Q: What surface does the binder cover? The target is the XRE-family helix-turn-helix domain of a Paenibacillaceae transcriptional regulator, and the binder is a 73-residue minibinder.

Target sequence: MFHERLKNLREERKIRQMDVASKIGIARTTYASYEQGFREPDQSTLLKIADFFKVDIDYLLGRADTPFSNPSSHDPLNDPEMQLFFKDWDKLSPERQEEVKAFMRAQLRIQEEINNHKK

Starting binder: SPPPISEESRREIERKVERIIRRIRRKGGSEAEQLEDLLDELEKLSSGAKSRAEFEFIQEIMTEVEKELEAVQ

The predicted pose of the binder on its target:
Amino acid sequence: MFHERLKNLREERKIRQMDVASKIGIARTTYASYEQGFREPDQSTLLKIADFFKVDIDYLLGRADTPFSNPSSHDPLNDPEMQLFFKDWDKLSPERQEEVKAFMRAQLRIQEEINNHKK
Amino acid sequence: SPPPISEESRREIERKVERIIRRIRRKGGSEAEQLEDLLDELEKLSSGAKSRAEFEFIQEIMTEVEKELEAVQ
């Protein structure tokens, strides 16, 4: 379950094993062994993996069925209510707040264009 | 250490890799693009490995391809 979830997370993001391994500071062959199930990461490495993919560690370990046990831990740019949990949101001028919202909308439109072109 | 790959399995994997390389070369592209495509295909091959010995052999091939890619870039 862990090994399958790990591979699925990477493939959904269309990145290579070496991209993940480089980012978390381990050898690619070690990372590949985690995905295939021939090795298990230690706790420190597991935390780095969860942080890189931005998923709850409980999901990776099979203790949760969804990658995000708390909606507030998801990408805050895609949830207007997450702005209440975004530190210092109220310190932004109204103009800056609108720019952040506009950036959120633009990123979603770009991602939709990417997804449609791959069909 | 894990047992070495059998001669039969090694030859089978080498044939598969040779077919992959020929397909990539017919497609064309820059040397870097071809090496990147080769790494993608080798990852798929390693995911289907029937044993740890096969898996590790394919990983060794991928490591050598990564060195070649780094040298080209």

A: It covers a largely helical patch that mixes positive and nonpolar side chains. The binder's second helix runs past the target's R10, R16 and Q17. Its third helix lies across the target's M18 and R28 and a surface formed by A32, S33, Q36 and F38. All the structures and outcomes here are a model's predictions, plausible but not checked by measurement.

Q: The first round makes three replacements in the binder, L39Y+R52E+T63D. What happens?

A: Predicted binding is stronger. L39 only grazed the target's M18, whereas the larger tyrosine rests against R16, M18 and R28 and hydrogen-bonds to the M18 backbone. D63 turns a hydrogen bond with the target's R28 into a salt bridge, and E52 keeps the contact with its F38. Better filling and charge matching may both contribute. This becomes the baseline, the design on which further replacements are made.

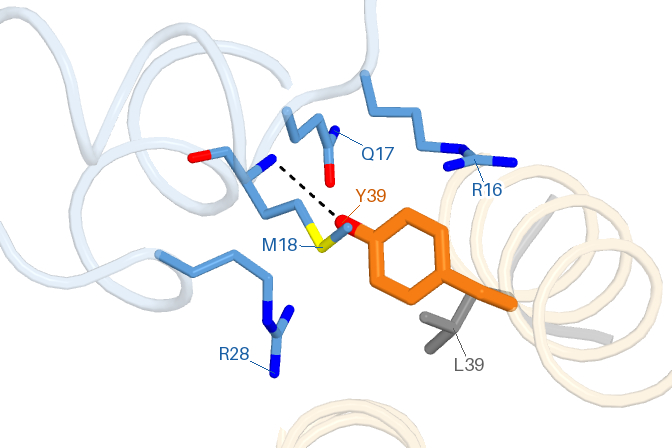
L39Y near target R16, Q17, M18 and R28, with the old side chain gray, the new one orange and target residues blue. Dashes in these pictures mark polar contacts in a single prediction; the text follows the consensus of the predictions, so the two can differ.

Q: What about D40S+S46K+E52W?

A: The binder is much less likely to bind, by the model, which cannot place it reliably. Serine cannot keep D40's salt bridge with the target's R16. Lysine and tryptophan also add bulk near the target's Q36 and F38, so the cause is uncertain.

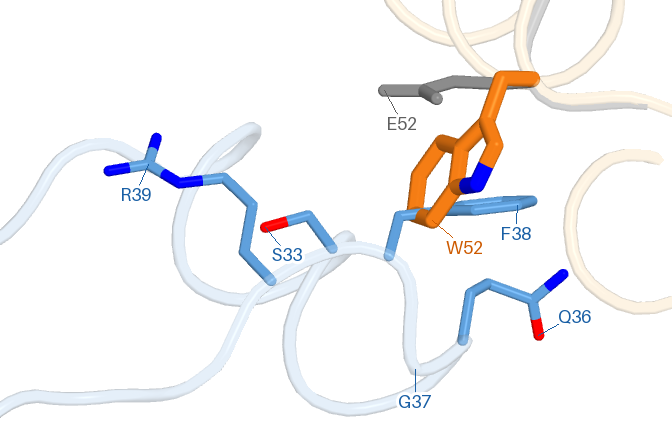
E52W, laid onto the earlier pose, near target Q36 and F38.

Q: How does E36N+Y39L+E70A fare?

A: The calculation disfavors it. N36 and L39 only brush the target's R16, and the tyrosine's contacts with M18 and R28 disappear. Position 70 has no lasting contact either way, so the thinner coverage around R16 is the likelier explanation.

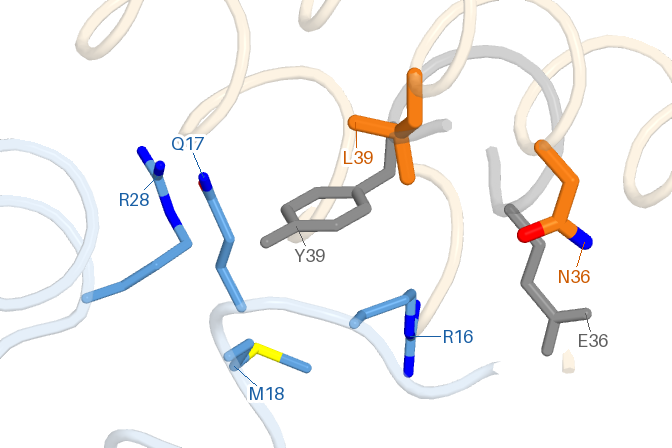
Y39L and E36N near target R16, M18 and R28.

Q: And E36K+Y39H+F55I?

A: That is predicted to be very harmful, and no dependable pose emerges. Lysine brings a positive charge toward the target's R16, histidine shortens the reach of position 39, and isoleucine removes the ring that covered the target's A32, S33, Q36 and F38. Any of these could matter.

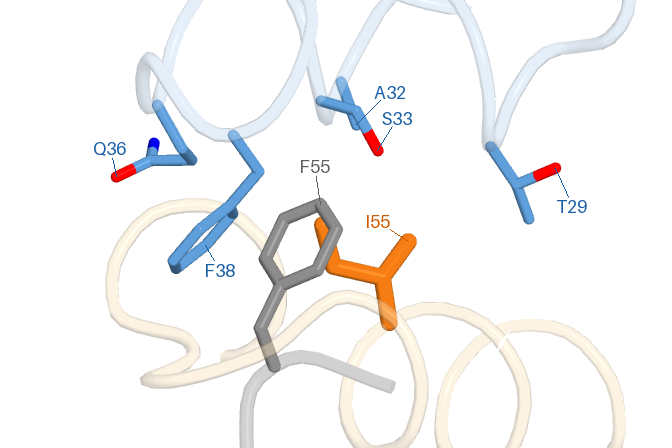
F55I near target A32, S33, Q36 and F38.

Q: What does E43D+F55L+Q59D do?

A: Predicted binding is far weaker, with the binder's placement uncertain. E43 reached the target's R10 and Q17, and Q59 hydrogen-bonded to its R28. Aspartate may be too short for either job, and the F55 ring is lost as well.

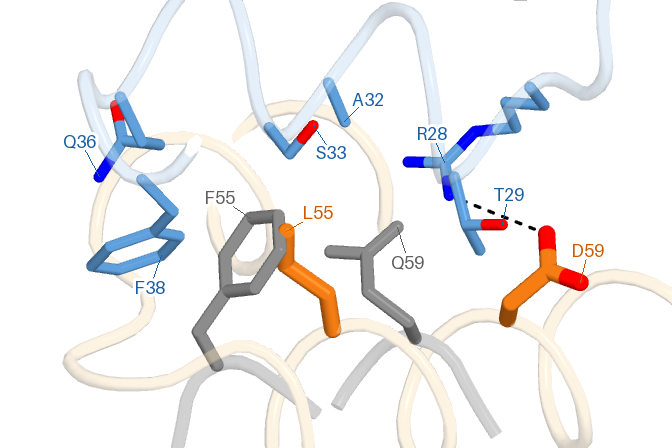
F55L and Q59D near target R28, A32 and F38.

Q: What happens with S47D alone, on the second helix?

A: It is strongly disfavored by the calculation. Serine hydrogen-bonded to the target's K7 and had a backbone hydrogen bond with its Q36. Aspartate might seem a good partner for lysine, yet the model finds no settled pose. Perhaps the spot is too tight for a larger, charged group.

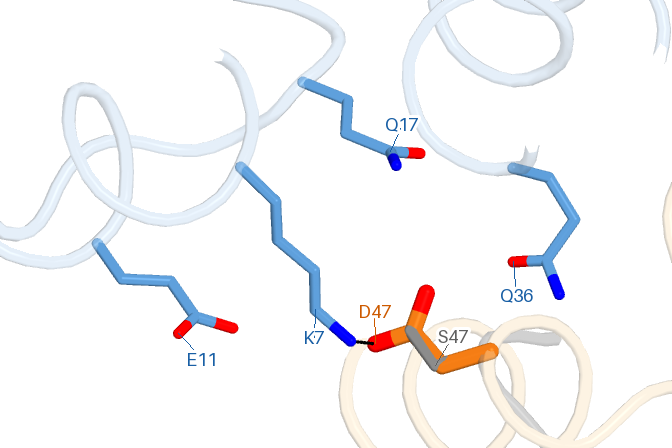
S47D near target K7, E11, Q17 and Q36.

Q: And E66L, on the third helix?

A: This replacement is predicted to be helpful, and it joins the baseline. Leucine gives up a salt bridge with the target's R28 but stays against M18, and Y39 loses its hydrogen bond to the M18 backbone. A nonpolar neighbor probably suits methionine better, while the binder's D63 still supplies a countercharge for R28.

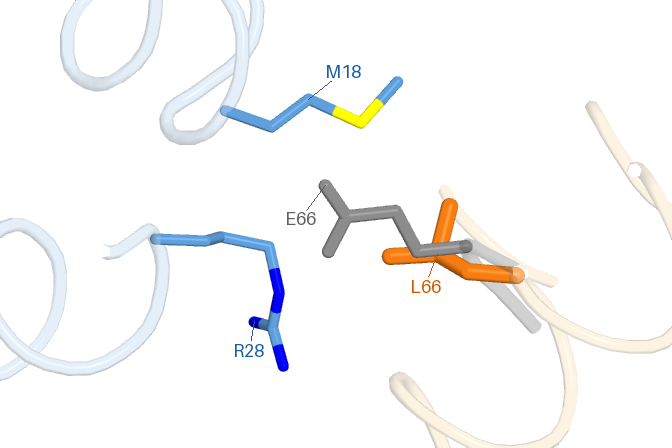
E66L near target M18 and R28.

Q: What comes of E52F?

A: It is predicted to be harmless but brings no gain, so E52 stays. Phenylalanine leans on the target's F38, as glutamate and the original arginine did. This contact seems to accept quite different chemistries.

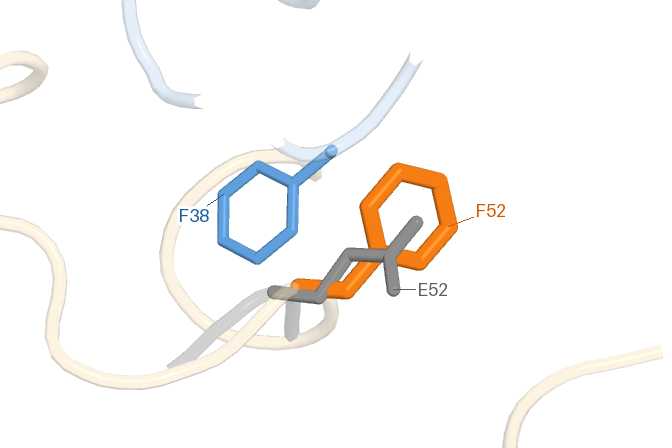
E52F beside target F38.

Q: How about D63E?

A: By the model, the binder is far less likely to bind. Glutamate keeps the salt bridge with the target's R28 and also touches T29. Elsewhere, though, the binder's E36, E43 and Q59 lose contacts with the target's R16, Q17 backbone and T29, respectively. The extra methylene may push the binder out of position, so an equal charge need not make an equal fit.

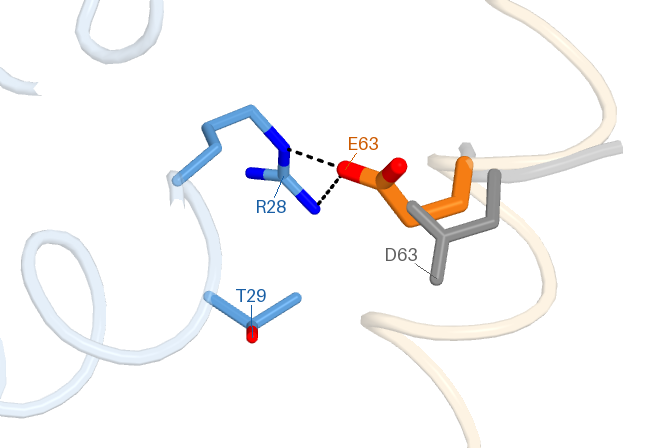
D63E near target R28 and T29.

Q: What is the result of S46N+L66E?

A: Predicted binding weakens sharply, and the pose becomes unreliable. L66's nonpolar contact with the target's M18 is given up, but an earlier baseline held its pose with E66. That points to S46N, which enlarges a residue whose backbone hydrogen-bonded to the target's Q36.

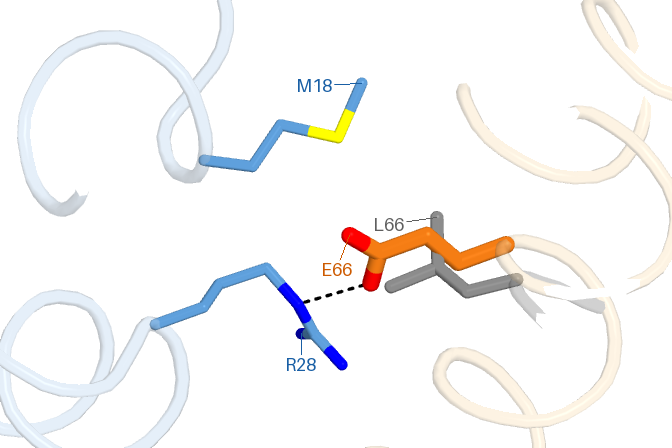
L66E near target M18 and R28.

Q: And S46A+E52Q+Q59Y?

A: The calculation strongly disfavors the combination and gives no trustworthy arrangement. Tyrosine may be too bulky where Q59 met the target's R28 and T29. The replacements near the target's Q36 and F38 look milder, but their effects cannot be separated.

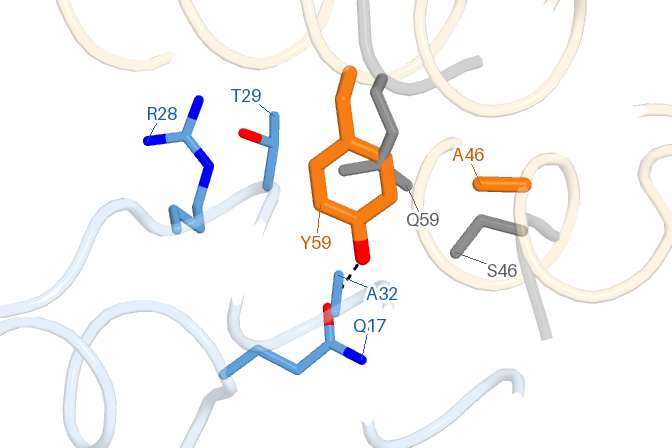
Q59Y and S46A with target Q17, R28, T29 and A32.

Q: What does F55S do?

A: It is predicted to be very harmful, leaving the binder without a defined position. Phenylalanine spread across the target's A32, S33, Q36 and F38, which a small polar serine cannot cover. As a lone replacement, it is good evidence that this ring anchors the modelled interface.

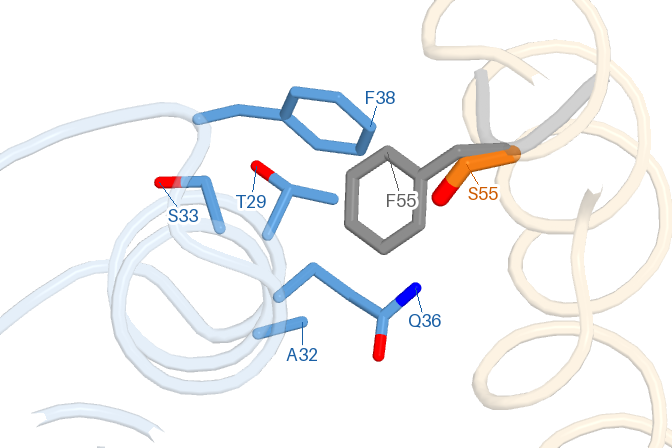
F55S, laid onto the earlier pose, near target A32, S33, Q36 and F38.

Q: And D63S?

A: Binding is much less likely in the model, and no convincing complex forms. Serine cannot make the salt bridge with the target's R28. The starting design managed with threonine here, but it also had E66 to pair with R28. With leucine at 66, the charge at 63 may matter more.

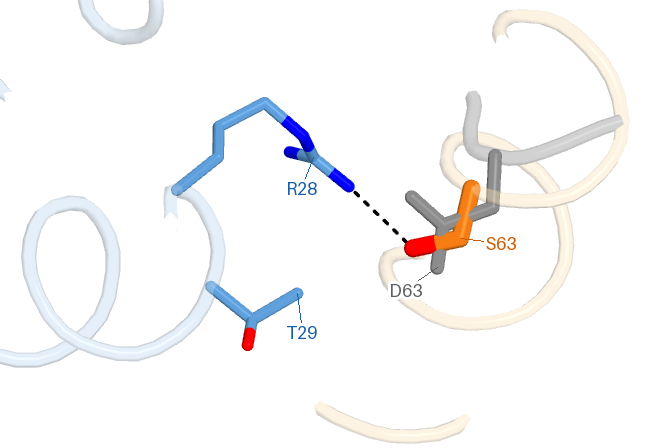
D63S near target R28 and T29.

Q: How does E43I+E52D+F55L turn out?

A: Predicted binding is much weaker, with no reliable pose. Isoleucine cannot reproduce E43's polar bonds to the target's R10 and Q17, while aspartate and leucine offer less surface to its F38. The result fits a need for the F55 ring without isolating it.

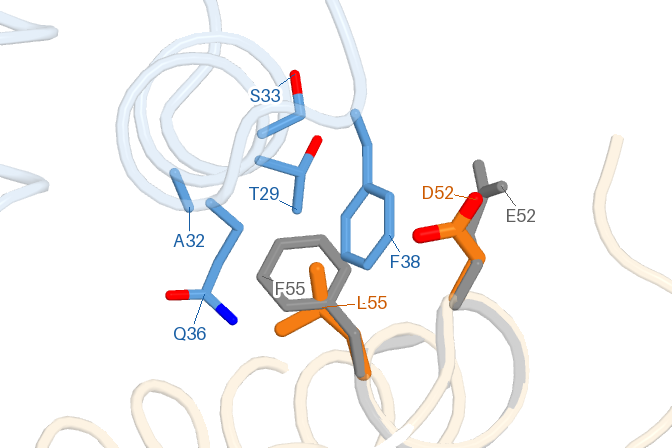
F55L and E52D, laid onto the earlier pose, near target A32, Q36 and F38.

Q: What about Q59D+D63I?

A: The pair is heavily disfavored, and the model cannot settle on a placement. Both original residues bonded to the target's R28. An aspartate one helical turn away apparently does not substitute for D63, though losing the glutamine may also hurt.

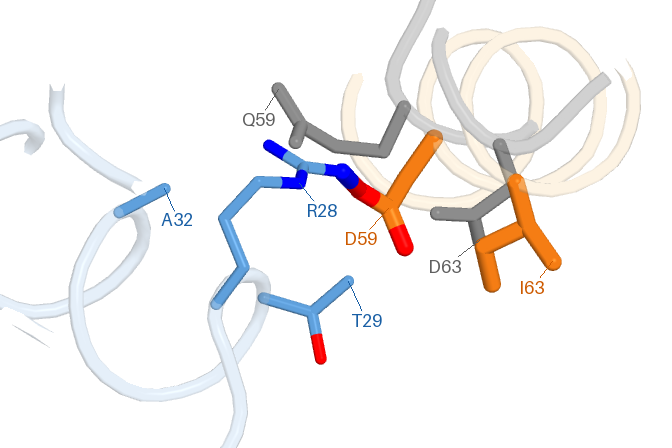
Q59D and D63I near target R28, T29 and A32.

Q: What happens with E36Y+Y39K?

A: These are predicted to be very harmful together, and the pose is again in doubt. The binder loses E36's salt bridge with the target's R16 and the ring that lay against R16, M18 and R28. A lysine so close to those arginines would plausibly be repelled.

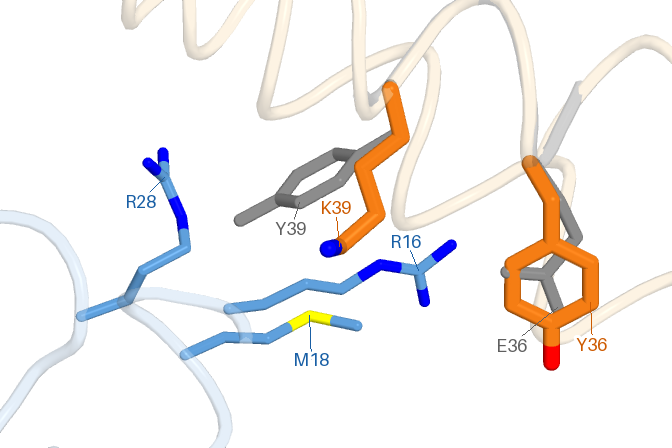
Y39K and E36Y, laid onto the earlier pose, near target R16, M18 and R28.

Q: And S47G+G48E?

A: The binder is more likely to bind, by the model, and both replacements enter the baseline. Glycine drops the hydrogen bond to the target's K7, E48 makes no steady contact, and the binder's M62 leaves the target's R28. The contacts do not explain the gain. Glycine may relieve crowding at 47, or glutamate may steady the helix at 48.

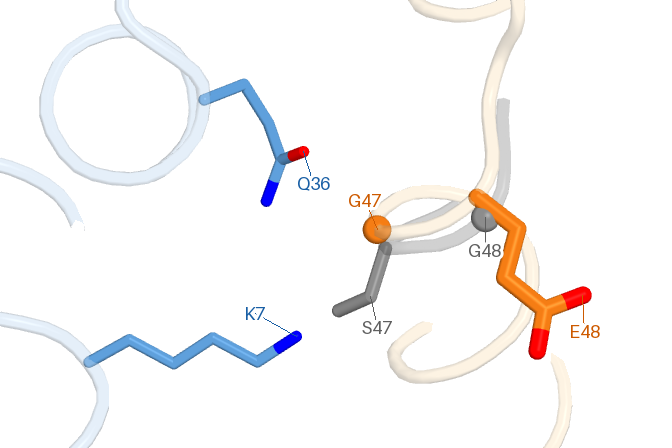
S47G and G48E near target K7 and Q36.

Q: What does E36W+E56M+Q59M do?

A: The calculation favors it, making it the new baseline. Tryptophan trades polar bonds to the target's R16 for broad contact with R16 and M18. M56 reaches the target's T29, where glutamate had no regular partner. M59 keeps a backbone hydrogen bond with R28 and lies against T29 and A32. Added nonpolar coverage is a likely reason, though no single replacement can take the credit.

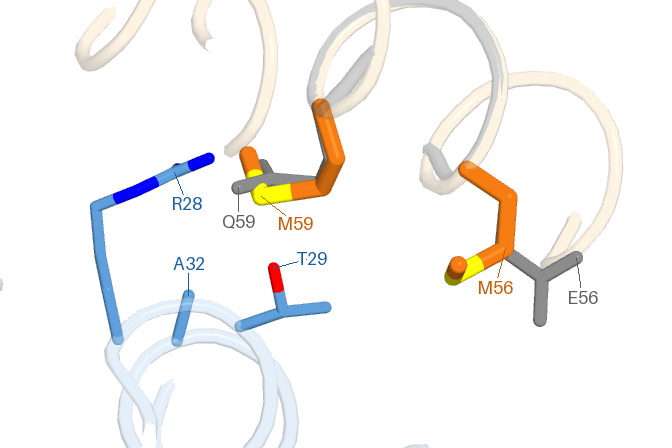
Q59M and E56M near target R28, T29 and A32.

Q: And D40L?

A: Predicted binding is far weaker, so D40 stays. Leucine still touches the target's R16, but the salt bridge is gone and the binder's Y39 loses its contact with that arginine. With E36 already replaced, R16 probably depends on D40 for a countercharge.

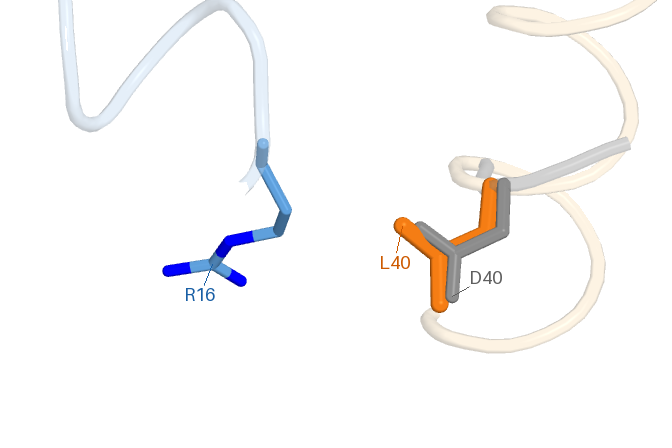
D40L beside target R16.

Q: Which design is best overall?

A: It is the one carrying E36W+L39Y+S47G+G48E+R52E+E56M+Q59M+T63D+E66L. Its predicted binding is far stronger than the starting design's, and the model is confident of its interface.

Final binder: SPPPISEESRREIERKVERIIRRIRRKGGSEAEQLWDLYDELEKLSGEAKSEAEFMFIMEIMDEVLKELEAVQ

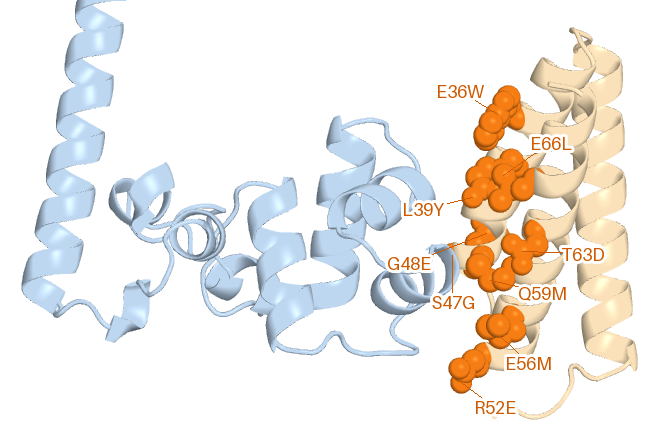
The final complex, with the target pale blue, the binder pale orange and side chains that differ from the start as orange spheres.

Q: What does this target want from a binder?

A: The predictions favor an aromatic anchor and well-placed acids, surrounded by nonpolar contact. The clearest evidence is for F55 over the target's A32, S33, Q36 and F38, for D40 against its R16, and for D63 against its R28. The binder's E43 also meets the target's Q17, although it was never replaced alone.

Around these, the model prefers leucine at binder position 66, beside the target's M18. It also favors W36 and Y39 over the target's R16 and M18, and flexible methionines at 56 and 59 over its T29, though these were only introduced in groups. Binder positions 46 and 47 seem best kept small, while 52 accepts either glutamate or phenylalanine.

The calculations argue against shrinking F55, neutralizing either aspartate, lengthening D63 or putting aspartate at 47. Less certainly, they also disfavor lysine near the target's arginines.